# Side-chain swaps in a nanobody against an SCP2 domain protein

The target was the SCP2 sterol-binding domain-containing protein from a Thermoleophilaceae bacterium.

Target sequence: MKPLVGRVVRFVSRRIAAADRERLERALRGPLRRRAVLWTLFGAMPRFIRRRALERENIVVEWRITGRPDGRDDVRQLVIGDGAAAVLEGEPHEADLILTLSGVDFLLVATGNAMGPALFVSGALELEGDPWLAMRLPRIFGAPGPPRERRPTA

Starting nanobody, numbered sequentially rather than by an antibody scheme: QVQLQESGGGLVQAGGSLRLSCTYSGQTFFIIAMGWFRQAPGKERETVATIYWRNDKTQYADAVKGRFTISRDNAKDTVYLEMNSLKPEDTAVYYCASLVIESDGEGVINWGQGTQVTVSS

The predicted pose of the binder on its target:
């Protein structure tokens, strides 16, 4: 990732961290702003996938973003397979994992300002499909460290 | 910490049946799902069956659909895998796994020791 892009990402992340939830909700209430934000987040998403994940994974992750004024969801599918990744409109494929959350919560997770598991516990994130895949998504997007796993002692 | 203990593995002839049990114990925690995985020699571990804790919704690998059933008994803190119409291809070490969210908000997968299932032709 180019140094300028990294600086912009860190700046946006800090601005989101400083904003209260009501401000973010007002910002995303406008249809054009919401569409631009989601287009940017999903457009950038494939660039954050680790090379190893691109080569090893064969998955479809569907995102259902709630909170549109008209009551409908914005639906996108991240498809990883055969060394490539793309984000597609709608649901052209059968998904391995479906994640449903509001536009504000998606923005918070995407900018590193919320944790997916915490949103699941609170009910703000709904999960359908393969929960084990959900668990490894942070690794797929380059989060440091191994997956949290515990094996029995010998 | 959550502890998982599998039992019920063994040797069975093709076409036979087995029921695996997984008893879970430990500190209070938020369980998202439990499941069964298997690993044959020289192959990667693969998901076999999953049960969501909230609504008991189940999912199965294509290779076992219609033959295997995952279920739970909360009174016994046990998850089962009923395996029917077993094939030699089902030969593997079967592992119980739990997906939990710990008090620190992190998700964790706990694994059992595994139980061997061998299906002879």

Every structure and binding effect described here was predicted by computation rather than measured.

## 1. S98Y

The call for S98Y was that predicted binding went down. Ser98, in the binder's CDR3 loop, only grazed target Trp132, and tyrosine did the same. The contacts did not explain the loss, though the ring may have been hard to fit at the base of the loop. The starting sequence remained the working design.

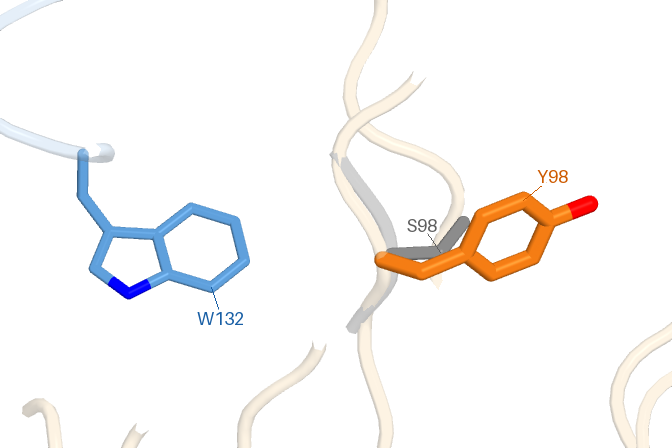
S98Y beside target Trp132, with the old side chain gray, the new one orange and the target blue. The close-ups each come from a single predicted structure, whose polar contacts are dashed; some don't hold up in repeat predictions, and the text doesn't count them.

## 2. S98L+I101L

With S98L+I101L in the binder, the complex was expected to form about as readily. Leu98 hardly reached target Trp132, while Leu101, also in CDR3, kept isoleucine's hydrophobic contacts with target Pro117 and Val121. Binder Phe30 lost target Phe120 and binder Leu99 lost target Pro131, at no evident net cost. Neither swap was kept.

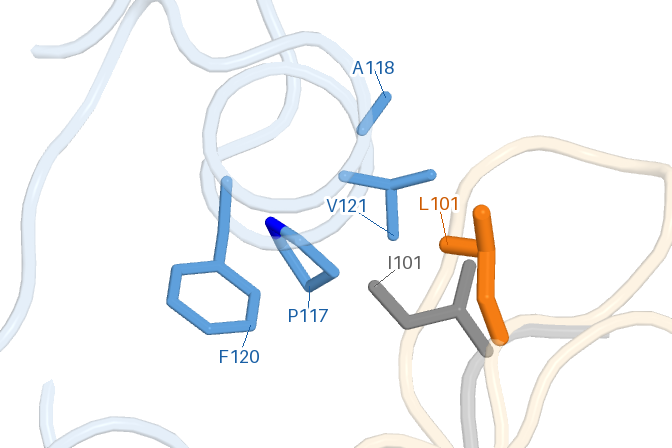
I101L with target Pro117, Ala118, Phe120 and Val121.

## 3. V108E

Basically, V108E left predicted binding where it was. Like valine, the CDR3 glutamate lay against target Arg148 and Arg150, and it added a salt bridge to Arg148. However, binder Glu102 lost its bridge to Arg150 and came to rest against Arg148, so one charge pair may simply have replaced another. Val108 stayed.

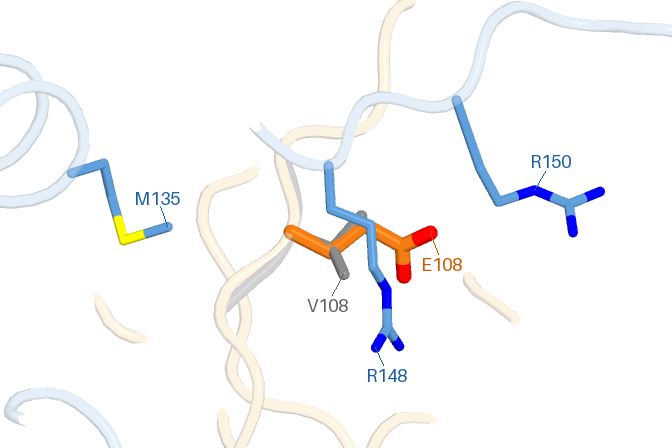
V108E with target Met135, Arg148 and Arg150.

## 4. I32P+A97V

With I32P+A97V, the binder was predicted to grip the target far worse. Ile32 in CDR1 had rested on target Phe120, and Ala97 in CDR3 on target Trp132, but the variant could not be placed reliably. Proline may have distorted the backbone, or valine may have crowded the tryptophan. Both swaps were dropped.

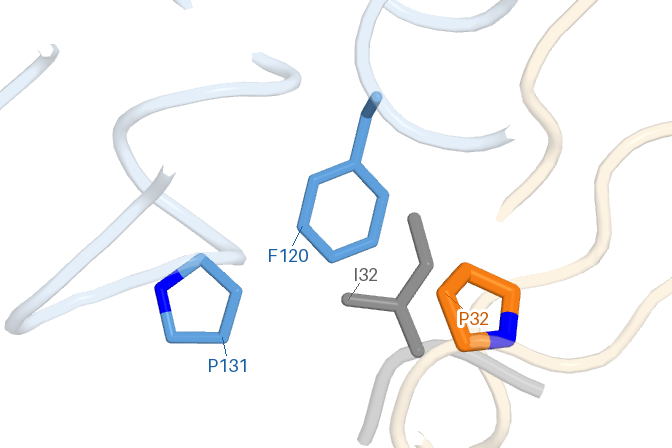
I32P with target Phe120 and Pro131.

## 5. G105K

For the G105K variant, the modelled interface bound much as before. Gly105 in CDR3 had skimmed target Pro117 and Ala118, and lysine made firmer contact with Ala118. It found no charged partner on this nonpolar patch, which may be why the extra reach gained little. The swap was set aside.

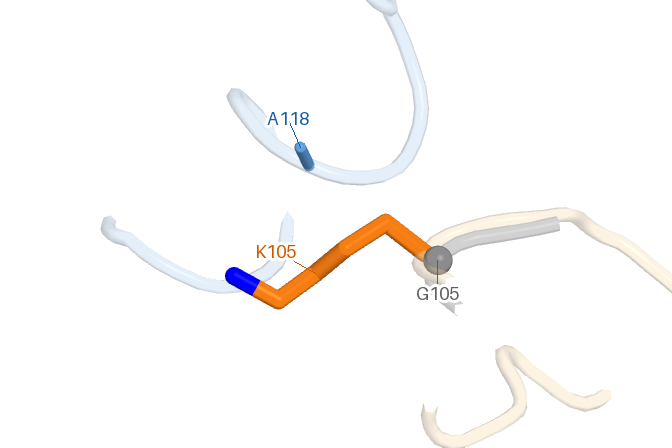
G105K beside target Ala118.

## 6. L99I

The call for L99I was that predicted binding went up. Both side chains at this CDR3 position sat against target Pro131, Trp132 and Met135, and binder Phe30 lost contact with target Phe120, so the contacts offered no clear explanation. Isoleucine branches closer to the backbone and may have fitted the patch or steadied the loop better. L99I entered the working design.

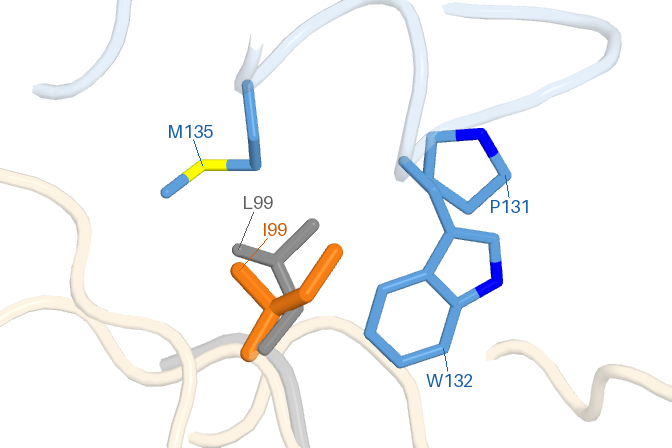
L99I with target Pro131, Trp132 and Met135.

## 7. N110W

After N110W, the complex was expected to form about as readily. Asn110 in CDR3 had only brushed target Arg150, whereas tryptophan lay against it. Binder Trp111 gained packing against target Glu149, but binder Gln1 lost its packing against Arg150, suggesting an exchange with little net benefit. Asn110 was retained.

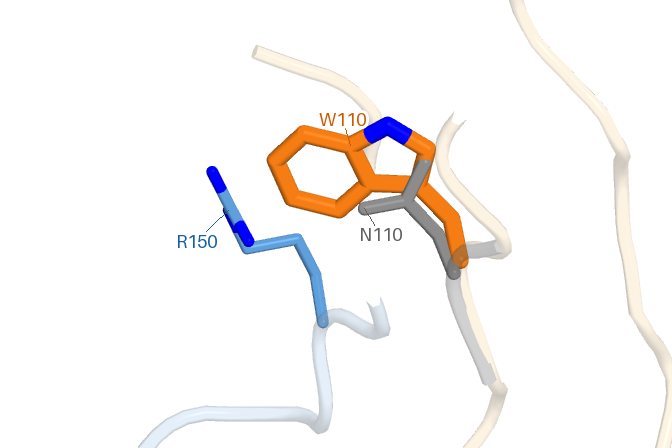
N110W beside target Arg150.

## 8. I109L

In effect, I109L pushed computed binding neither up nor down. Leucine preserved this CDR3 position's backbone hydrogen bonds to target Arg148 and Arg150, along with its contacts to Trp132 and Glu149. It lost target Met135, while binder Trp111 settled against Glu149. The backbone pairing probably mattered more than the side chain's exact branching. Ile109 stayed.

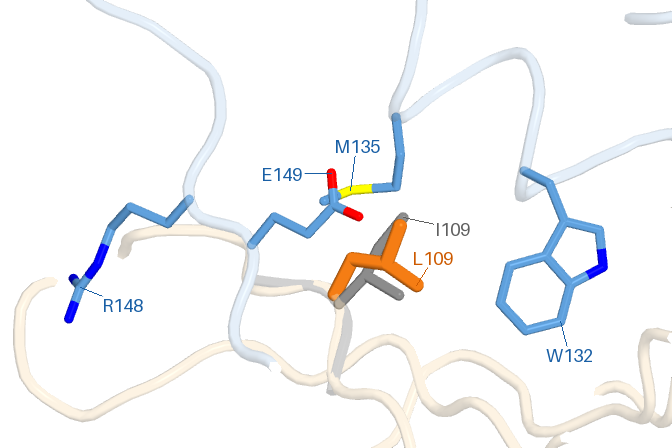
I109L with target Trp132, Met135, Arg148 and Glu149.

## 9. G35L+I101T+G107E

With G35L+I101T+G107E, the binder's predicted grip was far worse. Gly35 in CDR1 had been at the edge of target Trp132. In CDR3, Ile101 had covered target Pro117 and Val121, and Gly107 had grazed target Pro117, Met135 and Arg148.

No dependable model of the new complex emerged. Leucine could have crowded the tryptophan, or threonine and glutamate could have put polar groups against a nonpolar surface. The effects could not be separated, and all three swaps were discarded.

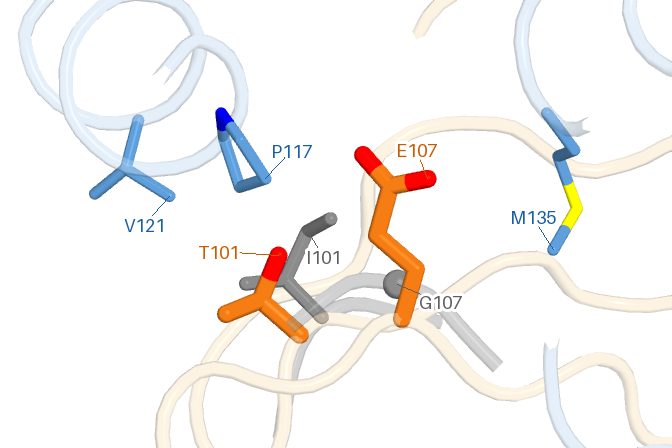
G107E and I101T with target Pro117, Val121 and Met135.

## 10. Y52M+A97W+I99Y

For the Y52M+A97W+I99Y variant, the interface was predicted to bind far worse. Tyr52 in CDR2 had contacted target Leu127 and Pro131 and hydrogen-bonded to the Gly129 backbone. Binder Ala97 and Ile99 had both adjoined target Trp132.

The variant's position on the target was uncertain. Methionine lacks tyrosine's hydroxyl, and the new rings may have overfilled the space around Trp132, so several causes were plausible. None of the swaps was kept.

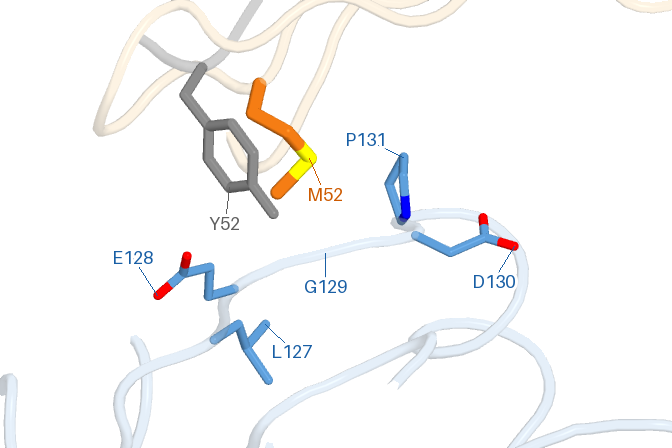
Y52M with the target stretch from Leu127 to Pro131.

## 11. I32L+Y52A+R54V

The call for I32L+Y52A+R54V was that predicted binding fell sharply. Binder Ile32 had leaned on target Phe120, which Arg54 in CDR2 only just reached. Alanine removed both the ring and the hydroxyl that binder Tyr52 had presented to target Leu127, Gly129 and Pro131. That loss was a reasonable suspect, but with combined swaps and no trustworthy bound structure it remained a guess. The working design was unchanged.

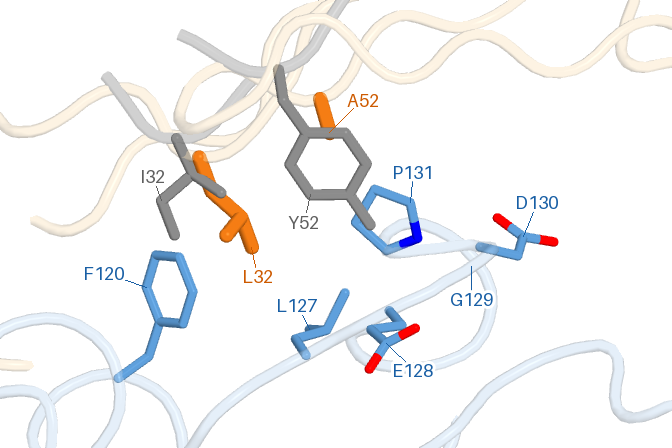
Y52A and I32L with target Phe120 and Leu127 through Pro131.

## 12. G105Y+V108W

Once the binder underwent G105Y+V108W, its complex was expected to form more readily. Where glycine had made only glancing contact, Tyr105 spread across target Met115, Ala118 and Val121. Trp108 kept valine's contacts with target Arg148 and Arg150 and added Glu149. Binder Phe30 regained target Phe120, and binder Glu106 took over the salt bridging to Arg148 from binder Glu102 and Asp104.

Covering more nonpolar surface was a likely source of the gain, though neither swap was tested alone. Both joined the working design.

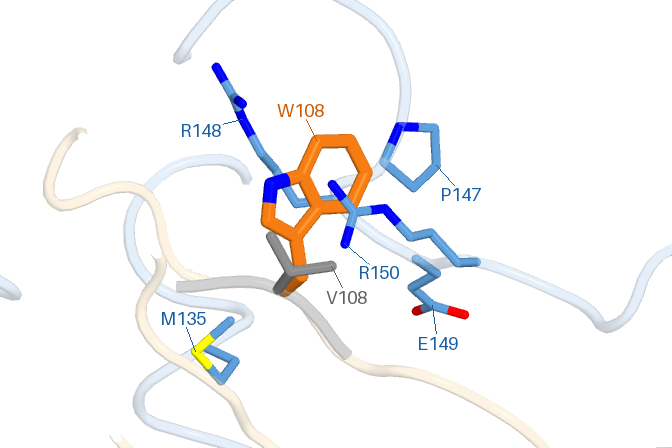
V108W with target Met135 and Pro147 through Arg150.

## 13. Y52R+S98Y

Basically, Y52R+S98Y pushed predicted binding far downward. Binder Tyr52 had hydrogen-bonded to the target's Gly129 backbone and rested on Pro131, while binder Ser98 scarcely met target Trp132. The new contacts could not be modelled with confidence. Flexible, charged arginine may have been a poor substitute for the ring, but S98Y had already been unfavorable alone and could have shared the blame. Both were dropped.

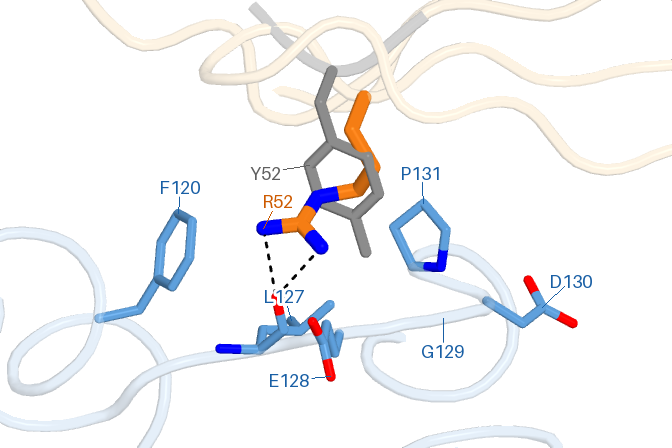
Y52R with target Phe120 and Leu127 through Pro131.

## 14. I32Y+S98K+I99L

With I32Y+S98K+I99L, the binder was expected to grip far worse. Binder Ile32 had contacted target Phe120, Ser98 had skimmed target Trp132, and Ile99 had met target Pro131, Trp132 and Met135. No convincing arrangement was found for the variant. I99L undid an earlier gain, but leucine had been workable there, so bulk at position 32 or charge at 98 probably contributed. The working design stood.

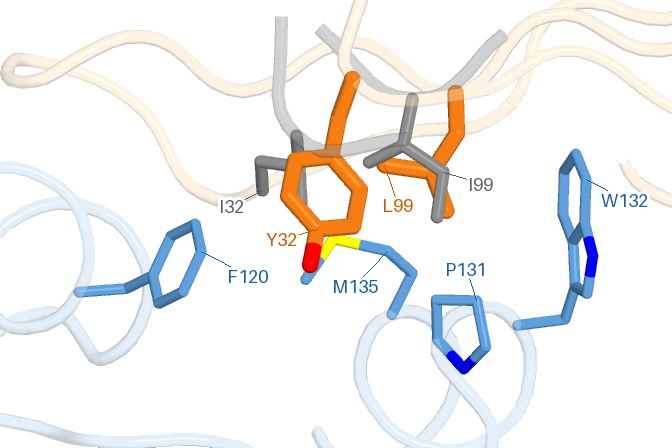
I99L and I32Y with target Phe120, Pro131, Trp132 and Met135.

## 15. F30Y+Y105L

For the F30Y+Y105L variant, the modelled interface bound about the same. Tyr30 in CDR1 kept phenylalanine's contacts with target Phe120 and Val121. Leu105 held target Ala118 and Val121 but lost Met115, and binder Gln113 lost target Pro152. Both replacements apparently preserved enough hydrophobic coverage, but neither was carried forward.

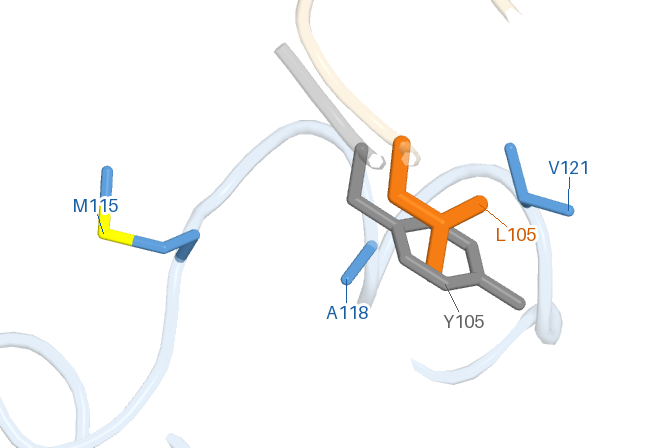
Y105L with target Met115, Ala118 and Val121.

## 16. T28A+G107L+W108V

The call for T28A+G107L+W108V was that predicted binding went up. Position 28 in CDR1 had no lasting target contact before or after. Where glycine had hardly engaged, Leu107 nestled against target Pro117, Met135 and Pro147 and formed a backbone hydrogen bond with Arg148. The restored Val108 kept target Arg150 but gave up Arg148 and Glu149.

Binder Gln59 gained packing against target Gly129, and binder Tyr105 against target Pro117. Binder Ile109 traded target Trp132 and Glu149 for Pro147. Leucine filling a hydrophobic gap was a plausible explanation, although no variant isolated it. All three swaps were kept.

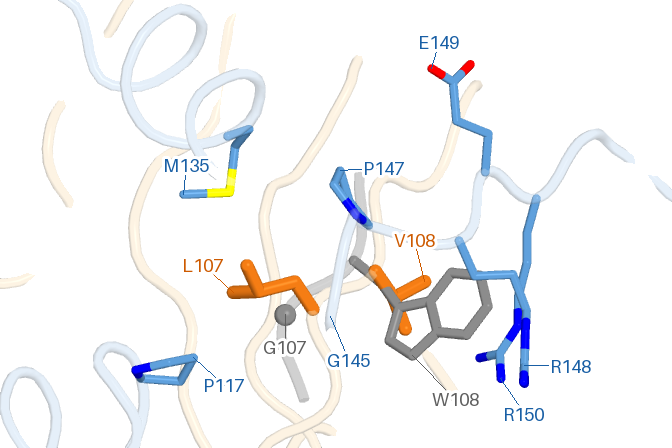
G107L and W108V with target Pro117, Met135 and Pro147 through Arg150.

## The final design

The best design overall differed from the start by T28A+L99I+G105Y+G107L. It was predicted to bind far better than the starting nanobody, and its interface was modelled with confidence.

Final sequence: QVQLQESGGGLVQAGGSLRLSCTYSGQAFFIIAMGWFRQAPGKERETVATIYWRNDKTQYADAVKGRFTISRDNAKDTVYLEMNSLKPEDTAVYYCASIVIESDYELVINWGQGTQVTVSS

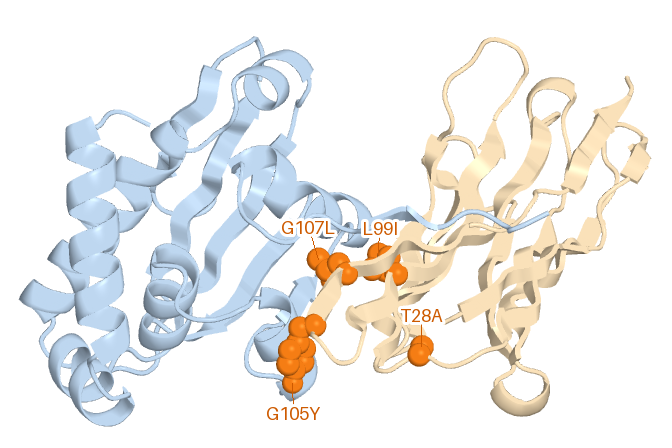
The final complex, with the target pale blue, the binder pale orange and the side chains that differ from the start as orange spheres.

## What this target wants from a binder

The predictions favored a close hydrophobic fit around target Pro131, Trp132 and Met135. The binder supplied it with small residues at Ala33 and Ala97, together with Phe37, Thr50 and Ile99. Isoleucine over leucine at 99 was the only gain traced to a single swap. Alongside these, binder Tyr52 provided a ring and a hydrogen bond to the target's Gly129 backbone.

On the target surface from Met115 to Val121, the favored side chains were aromatic or aliphatic, as in binder Phe30, Ile32, Ile101 and Tyr105. Variants that put tyrosine at 105 or leucine at 107 in place of glycine improved, each with other swaps present. Along target Arg148 to Arg150, the best model paired backbones through binder Leu107, Ile109 and Trp111, while binder Glu102 and Glu106 met the arginines. An extra acid at 108 or ring at 110 brought no predicted benefit.

The predictions argued against tyrosine at binder position 98. They also disfavored every combination that replaced Tyr52 or Ile32, enlarged Gly35 or Ala97, or made positions 101 and 107 polar, although the cost of each individual swap remained unresolved.